# Refining an antibody Fv against cold shock protein CspB

The starting design is an antibody Fv set against the loops and strands of cold shock protein CspB from Bacillota.

Target sequence: MQGKVKWFNPEKGYGFIEREDGKDVFVHFSAIQEEGFKTLAEGQEVEFDIVEGPRGPQAANVIKC

Starting design: VH: EVQLVQSGPEVKKPGASIKVSCRASGYSSNMVDATWVRQAPGQGLEWMGWINSKYGLSNSAQKFQGRVTMTTDTSTSTAYMEVRSLRSDDTAVYYCARHGEERPSGSGLAYWGQGTLVTVSS VL: DIVMTQSPLSLPVTLGQPASISCRSSRGSLNEYGDALLNWFQQRPGQSPRRLIHNASKRASGVPDRFSGSGSRTDFTLKISRVEAEDVGVYYCMQALNGAWTFGQGTKVEIK

This is the structural model for those sequences.
């Protein structure tokens, strides 16, 4: 599915993606599919999956568009 | 004005534990996160860990994993850091710090407490 | 583990003259985004640290413009254009990377 990054804290490595339906989903840096420093910027368009995490739904396989 | 005020100095014996408190004031919201840094006498700064209890997230340096617990109490705007199984080389000044409100900065070290001296000696 | 190496570790300076402190990360592979997460701190004698620079080059609020940060990837520099007496203290770089944070050893600045 697609969404936009609502905010991301690159020092702590987490943030939230706003989904198409307006609901937020948690994203951890380890879900970002890129080498080197894994980060997102506010407003970045992304594709991702939703999986069950230890605290409920979270983003997985996050790809910058 | 944002202030971080820490608990007073303590002397502990090896094997004991210490719990340092850090109370925030002057923020527009209750404190829900903190970063902990220590400094042994005559030494440099050493990152211990950070906590954000709103999202159930924390991380600590590998050398402290298993010995350090970080918690927060939003009703009192207070963060806590506990070190168990104290050794003499845990003698240090322990600082709490918190990030600023500016964007896009995520630095959790914009505001610092006054430090808490913990002395571990037999 | 990432190691942040500062040079020099001791820096005697003359009032009014420039000073420069280097910080190098052991992770050469930080070259894509690592410069955005480099911070500099000042610790005056007997005081808590204070933030000088964040995101490699951005001065924190209230920091005089004689302080500047630069660099990218693995090599970073803090400069003081004209050293003043109040600049005595220990300066630390710190890199924050996806939840794990590392300080340099510190550079002690003294007036000679």
């Amino acid at each position: 599915m697609q969404g936009k990054v609502k905010w991301f804290n690159p020092e702590k490595g987490y943030g939230f993606i706003e989904r198409e339906d307006g609901k937020d989903v948690f994203v951890h840096f380890s879900a970002i599919q890129e080498e080197g420093f894994k980060t997102l910027a506010e407003g970045q368009e992304v594709e991702f999956d939703i999986v069950e995490g230890p605290r409920g739904p979270q983003a997985a396989n996050v790809i910058k568009c | 004005e944002v202030q971080l005020v820490q608990s007073g100095p303590e002397v502990k014996k090896p094997g004991a534990s210490i719990k340092v408190s850090c109370r925030a004031s002057g923020y527009s919201s209750n404190m829900v996160d903190a970063t902990w840094v220590r400094q042994a006498p005559g030494q440099g700064l050493e990152w211990m860990g950070w906590i954000n209890s709103k999202y159930g997230l924390s991380n600590s340096a590998q050398k402290f994993q298993g010995r350090v617990t970080m918690t927060t109490d939003t009703s009192t705007s207070t963060a806590y850091m506990e070190v168990r199984s104290l050794r003499s080389d845990d003698t240090a000044v322990y600082y709490c710090a918190r990030h600023g409100e500016e964007r896009p900065s995520g630095s959790g070290l914009a505001y610092w407490g006054q430090g808490t001296l913990v002395t571990v000696s037999s | 583990d990432i190691v942040m190496t500062q040079s020099p570790l001791s820096l005697p300076v003359t009032l009014g003259q420039p000073a420069s402190i280097s910080c190098r990360s052991s992770r050469g592979s930080l070259n894509e985004y690592g410069d955005a997460l480099l911070n500099w701190f000042q610790q005056r004698p007997g005081q808590s640290p204070r933030r000088l620079i964040h995101n490699a080059s951005k001065r924190a609020s209230g920091v005089p413009d004689r302080f500047s940060g630069s660099g990218s990837r693995t090599d970073f520099t803090l400069k003081i254009s004209r050293v003043e007496a109040e600049d005595v203290g220990v300066y630390y770089c710190m890199q924050a990377l996806n939840g794990a944070w590392t300080f340099g050893q510190g550079t002690k600045v003294e007036i000679k």

Every structure and binding outcome here is computed rather than measured. Binder residues carry H: (heavy) or L: (light), and target residues have no prefix. Numbering is sequential along each chain.

The target's Pro10–Lys12 loop lies between the two chains. Both CDR3 loops hydrogen-bond to Glu11, while H:Asp33 forms a salt bridge with Lys12. On one side, CDR-H2 covers Trp7, Tyr14, Phe16 and Phe26. On the other, the light chain meets Phe29 and Phe37.

## 1. H:p.Asn52Asp

This CDR-H2 replacement is predicted to boost binding and is carried forward. Both residues hydrogen-bond to Tyr14, so that contact does not explain the gain. The added negative charge may suit nearby Lys12.

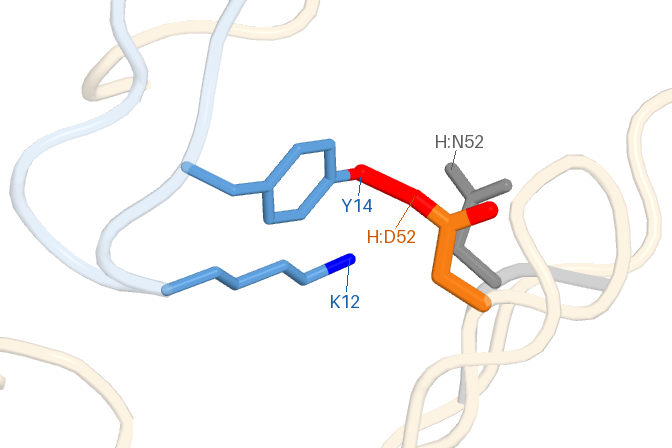
H:p.Asn52Asp beside Lys12 and Tyr14, with the old side chain gray, the new one orange and target residues blue. Each close-up shows one of several predicted models, with close polar atoms joined by dashes; only those that persist from model to model count as bonds in the text.

## 2. L:p.Asn98Gln

Lengthening this CDR-L3 amide ranks lower than the best design so far. Glutamine keeps the contacts with Pro10, Phe29, Phe37 and Lys38, but loses the backbone hydrogen bond to Glu11 and the packing against Gly13. The extra methylene probably disturbs a close fit.

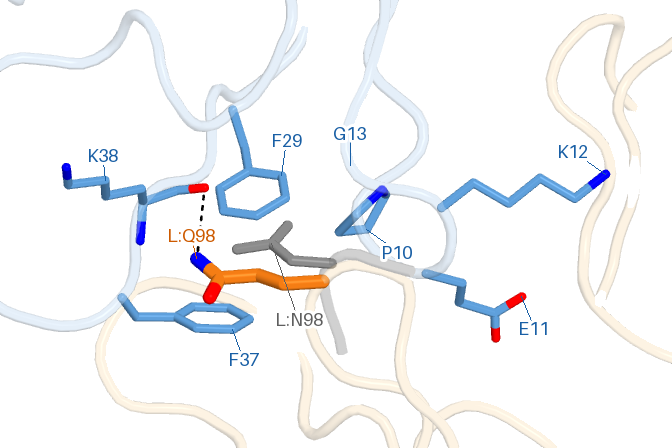
L:p.Asn98Gln among Pro10–Gly13, Phe29, Phe37 and Lys38.

## 3. H:p.Gly56Ala + L:p.Gly99Asn

The pair is predicted to be deleterious. H:Ala56 only grazes Arg55, as glycine does. L:Asn99 gives up the backbone hydrogen bond with Glu11, and L:Trp101 loses its packing against Lys12. This suggests a light-chain cause, although neither replacement is isolated.

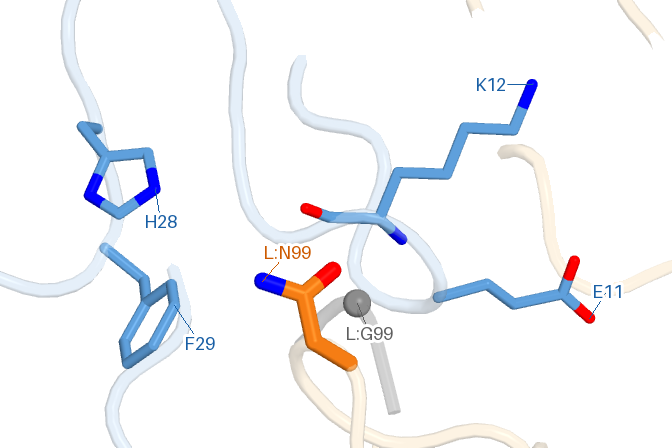
L:p.Gly99Asn near Glu11, Lys12, His28 and Phe29.

## 4. H:p.Trp50Glu + L:p.Gly99Ser

This design ranks far lower and cannot be placed reliably on the target. It removes the indole lying against Lys12 and alters the glycine whose backbone pairs with Glu11. Either change could be responsible.

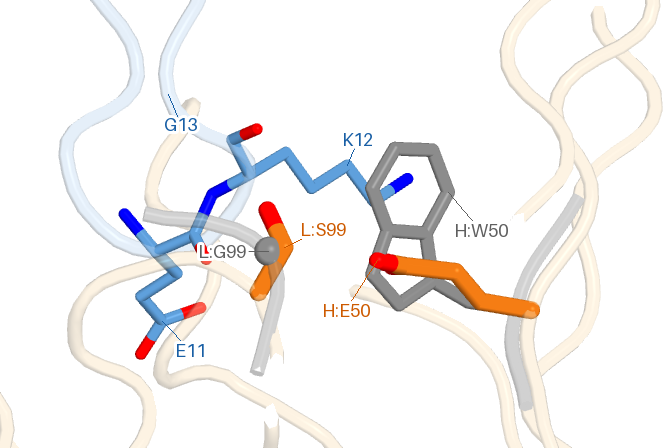
H:p.Trp50Glu + L:p.Gly99Ser laid onto the earlier pose, beside Glu11, Lys12 and Gly13.

## 5. H:p.Tyr55Gly

Removing this side chain is predicted to diminish binding greatly. H:Tyr55 rests against Trp7, Tyr14 and Phe16 and makes a backbone hydrogen bond to Arg55. With glycine, no dependable pose emerges. The ring probably anchors CDR-H2 to the aromatic patch, and glycine may also loosen the loop.

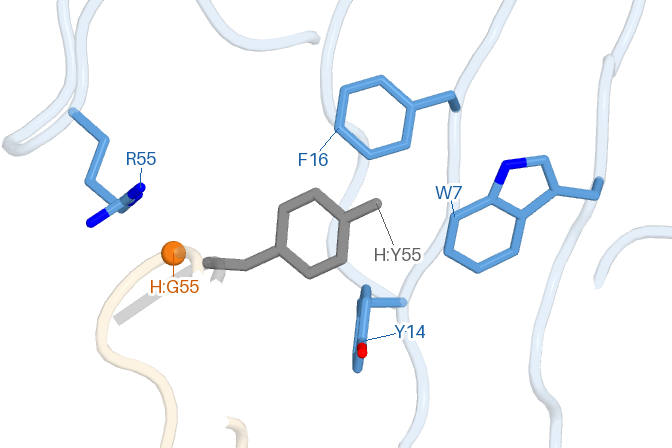
H:p.Tyr55Gly superimposed on the earlier pose, with Trp7, Tyr14, Phe16 and Arg55.

## 6. L:p.Asn98His

The histidine design ranks lower. The ring adds packing against Lys38 but, like glutamine, forfeits the Glu11 backbone bond and the Gly13 contact. A snug fit to that loop appears to matter more than added surface.

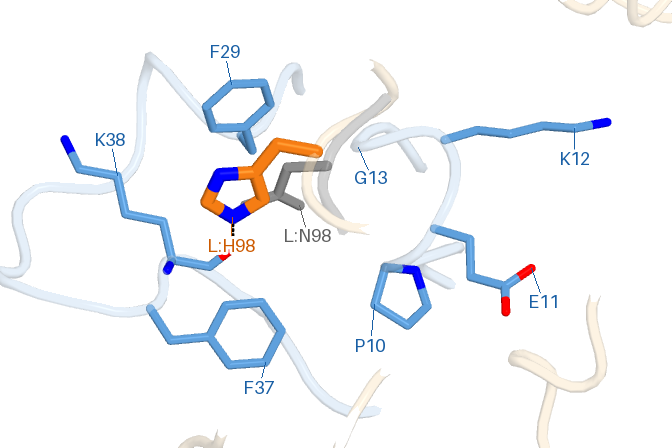
L:p.Asn98His among Pro10–Gly13, Phe29, Phe37 and Lys38.

## 7. H:p.Leu57Val

This replacement is predicted to be beneficial and joins H:Asp52 in the best design so far. Valine keeps leucine's contacts with Tyr14 and Phe26 and adds Arg55. Elsewhere, H:Asp52 settles against Lys12 and L:Asn31 hydrogen-bonds to the Phe37 backbone, although H:Gly108 loses its bond to Glu11. The shorter side chain may let CDR-H2 sit closer.

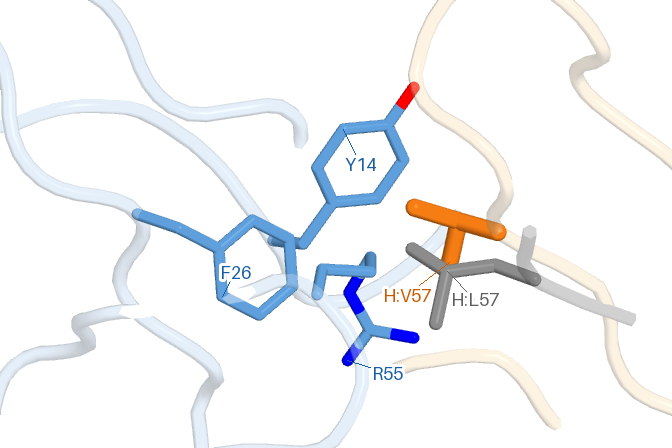
H:p.Leu57Val beside Tyr14, Phe26 and Arg55.

## 8. L:p.Arg27Ile + L:p.Asn98Val

Together these are predicted to be strongly deleterious. Neither L:Arg27 nor L:Ile27 consistently reaches the target. L:Val98 makes only glancing contacts, losing asparagine's hydrogen bonds to Pro10, Glu11 and Lys38, and the Lys12 salt bridge passes from H:Asp52 to H:Asp33. Valine, branched and lacking an amide, is the likelier cause.

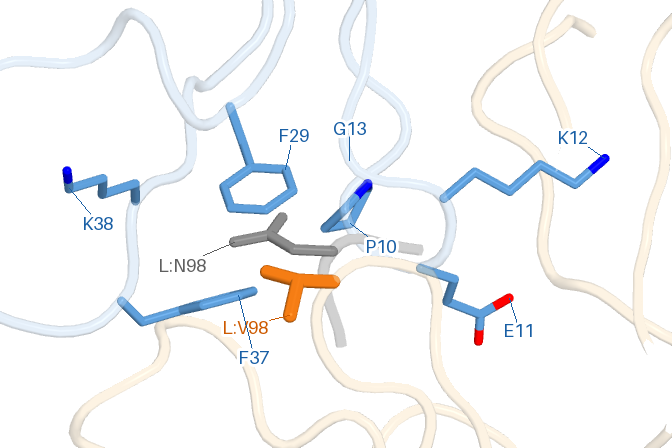
L:p.Asn98Val with Pro10–Gly13, Phe29, Phe37 and Lys38.

## 9. H:p.Val57Leu + L:p.Asn31Trp

This combination ranks lower than design 7. Restoring leucine removes its position's Arg55 contact. In CDR-L1, L:Trp31 finds no lasting contact, whereas asparagine lies against Phe37 and bonds to its backbone. Both replacements undo contacts gained in design 7, so both may contribute.

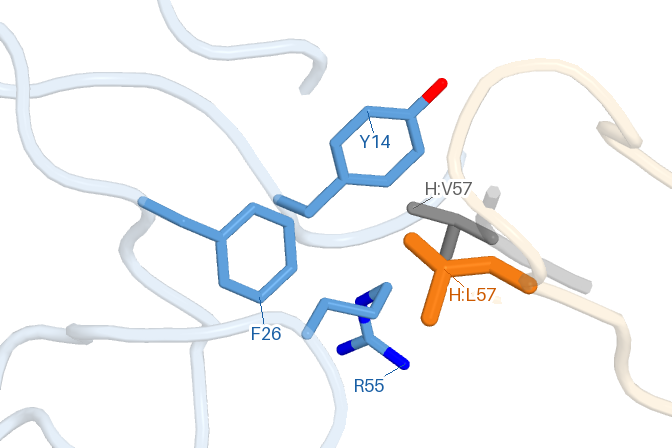
H:p.Val57Leu beside Tyr14, Phe26 and Arg55.

## 10. L:p.Gly99Thr

Threonine here is predicted to diminish binding sharply. The backbone bond with Glu11 disappears, and the new residue merely brushes Phe29. The heavy chain adjusts too: H:Pro104 loses its bond to Asn9, H:His99 gains one to Glu11, and Lys12 switches from H:Asp52 to H:Asp33. Glycine probably permits a close approach or backbone shape that a side chain hinders.

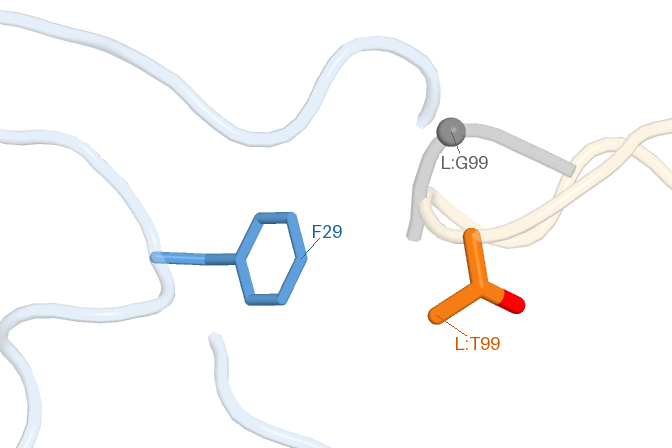
L:p.Gly99Thr near Phe29, with the old binder laid onto the new pose.

## 11. L:p.Ala96Arg + L:p.Gly99Glu

These two charged replacements rank far lower, and the pose is too uncertain to assign contacts. Both original residues are small and meet Glu11, alanine by packing and glycine through its backbone. Crowding, or repulsion between the glutamates, is plausible but unproven.

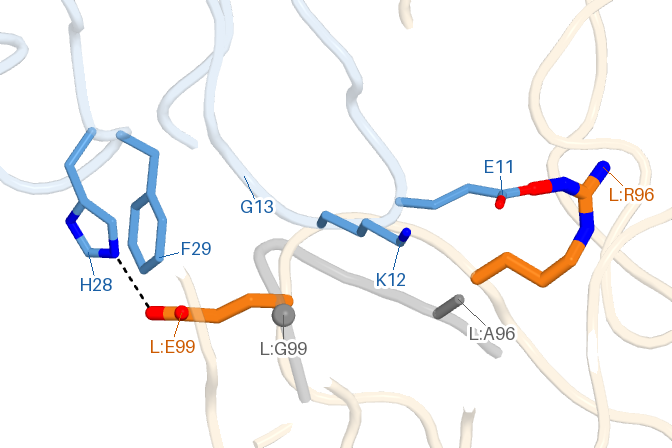
L:p.Ala96Arg + L:p.Gly99Glu with Glu11–Gly13, His28 and Phe29.

## 12. L:p.Leu30Thr + L:p.Leu97Tyr

The pair is predicted to boost binding, and both replacements are kept. L:Tyr97 retains leucine's contact with Phe37, reaches Gly36 and hydrogen-bonds to the Phe37 backbone. L:Thr30 skims the target, where leucine has no stable contact.

CDR-L1 also changes its contacts: L:Ser29 replaces L:Asn31 against Phe37, and L:Glu32 meets Ala41 and the Glu42 backbone. Tyrosine offers the more direct explanation, but threonine may help reshape its loop.

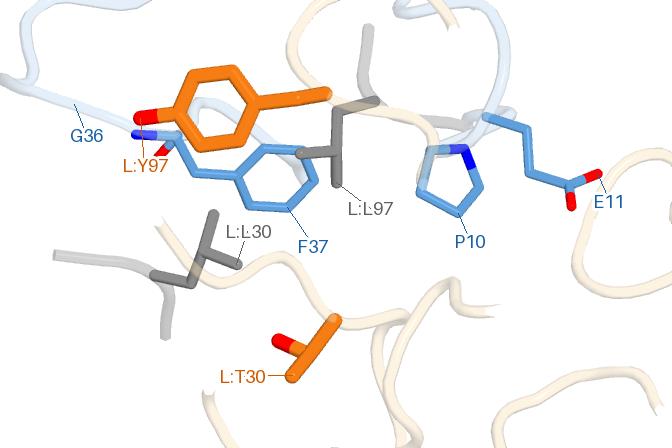
L:p.Leu30Thr + L:p.Leu97Tyr near Pro10, Glu11, Gly36 and Phe37.

## 13. H:p.Gly108Val + L:p.Trp101Phe

This design ranks higher and becomes the best design so far. H:Val108 presses against Glu11, which glycine only grazes, and H:Ser105 joins it. L:Phe101 surrenders tryptophan's bond to the Glu11 backbone and its Lys12 contact. The smaller ring may make room for valine, but their contributions cannot be separated.

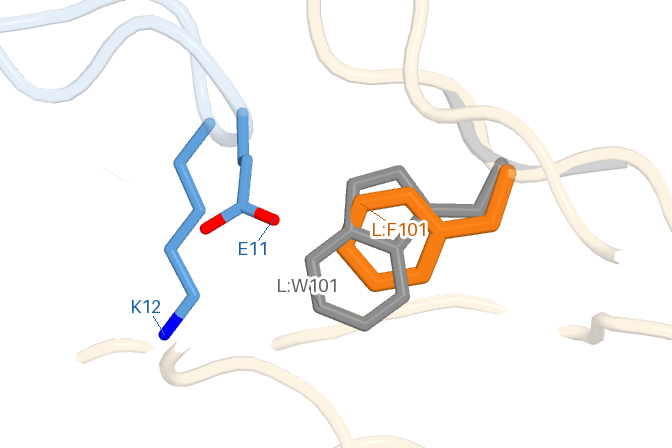
L:p.Trp101Phe beside Glu11 and Lys12.

## 14. H:p.Trp50Asp + L:p.Tyr97Lys

These replacements are predicted to be highly deleterious. H:Asp50 loses tryptophan's hold on Lys12 and Tyr14, while L:Lys97 keeps only the packing against Phe37. The Fv shifts, with H:Tyr55 leaving Trp7 and reaching Phe26. Losing an aromatic residue on each side probably unsettles the pose.

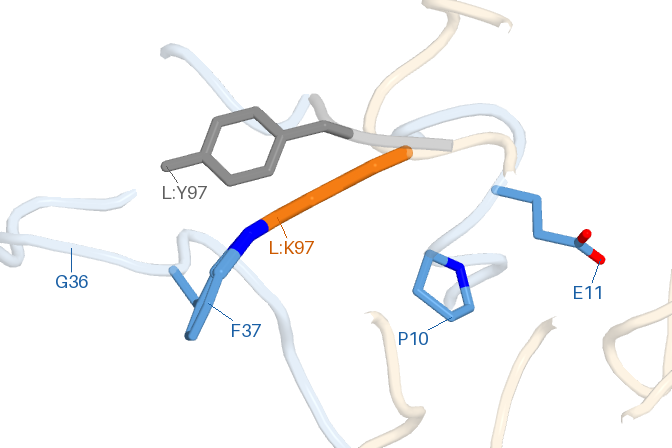
L:p.Tyr97Lys near Pro10, Glu11, Gly36 and Phe37.

## 15. L:p.Tyr97Arg

Arginine ranks lower than tyrosine. It still lies against Phe37 but loses the Gly36 contact and the bond to the Phe37 backbone, and L:Asn98 loses its bond to Gly36. Renewed backbone bonds from CDR-L3 to Pro10 and Glu11 apparently do not compensate.

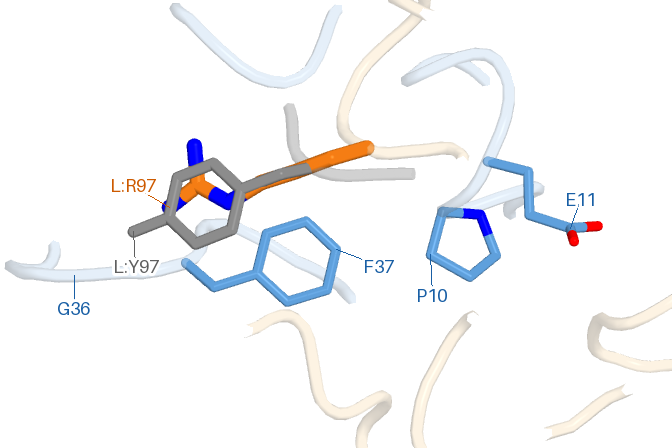
L:p.Tyr97Arg near Pro10, Glu11, Gly36 and Phe37.

## 16. H:p.Val108Arg

This replacement is predicted to diminish binding. Arginine contacts Glu11 as valine does, but forms no salt bridge despite the opposite charges. Although L:Phe101 gains packing against Glu11, H:Ser105 loses Pro10 and Glu11, and H:Gly106 loses its backbone bond to Glu11. The long side chain may displace its CDR-H3 neighbors.

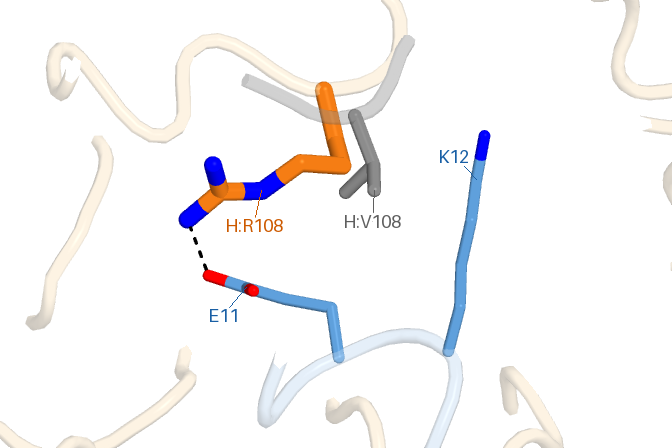
H:p.Val108Arg beside Glu11 and Lys12.

## The final design

Design 13 is the best overall and ranks far higher than the start, with a confidently predicted interface. It carries H:p.Asn52Asp + H:p.Leu57Val + H:p.Gly108Val + L:p.Leu30Thr + L:p.Leu97Tyr + L:p.Trp101Phe.

Final sequence: VH: EVQLVQSGPEVKKPGASIKVSCRASGYSSNMVDATWVRQAPGQGLEWMGWIDSKYGVSNSAQKFQGRVTMTTDTSTSTAYMEVRSLRSDDTAVYYCARHGEERPSGSVLAYWGQGTLVTVSS VL: DIVMTQSPLSLPVTLGQPASISCRSSRGSTNEYGDALLNWFQQRPGQSPRRLIHNASKRASGVPDRFSGSGSRTDFTLKISRVEAEDVGVYYCMQAYNGAFTFGQGTKVEIK

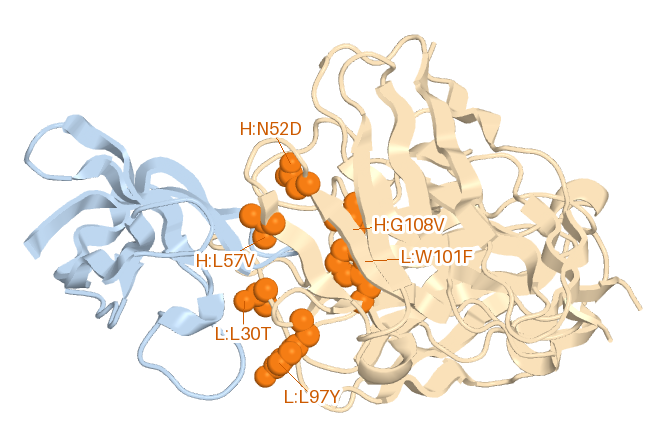
The final complex, with the target pale blue, the binder pale orange and side chains that differ from the start as orange spheres.

## What CspB wants from a binder

Over the aromatic patch around Tyr14, the predictions favor a ring at H:Tyr55, a compact hydrophobic side chain at H:Val57 and an acidic hydrogen-bond acceptor at H:Asp52. They also support keeping H:Trp50 against Lys12 and Tyr14, although its acidic replacements occur only in pairs.

Around Phe37, they favor side chains that both pack and hydrogen-bond to the target backbone: L:Tyr97, introduced with L:Thr30, and L:Asn98. Long basic residues in place of that tyrosine rank lower, as do glutamine, histidine and valine in place of that asparagine.

Beside Glu11, they favor small, uncharged residues: above all L:Gly99, and less certainly L:Ala96 and H:Val108, the latter accompanied by L:Phe101. The predictions argue against stripping away the aromatic anchors or crowding this target loop, even with a complementary charge.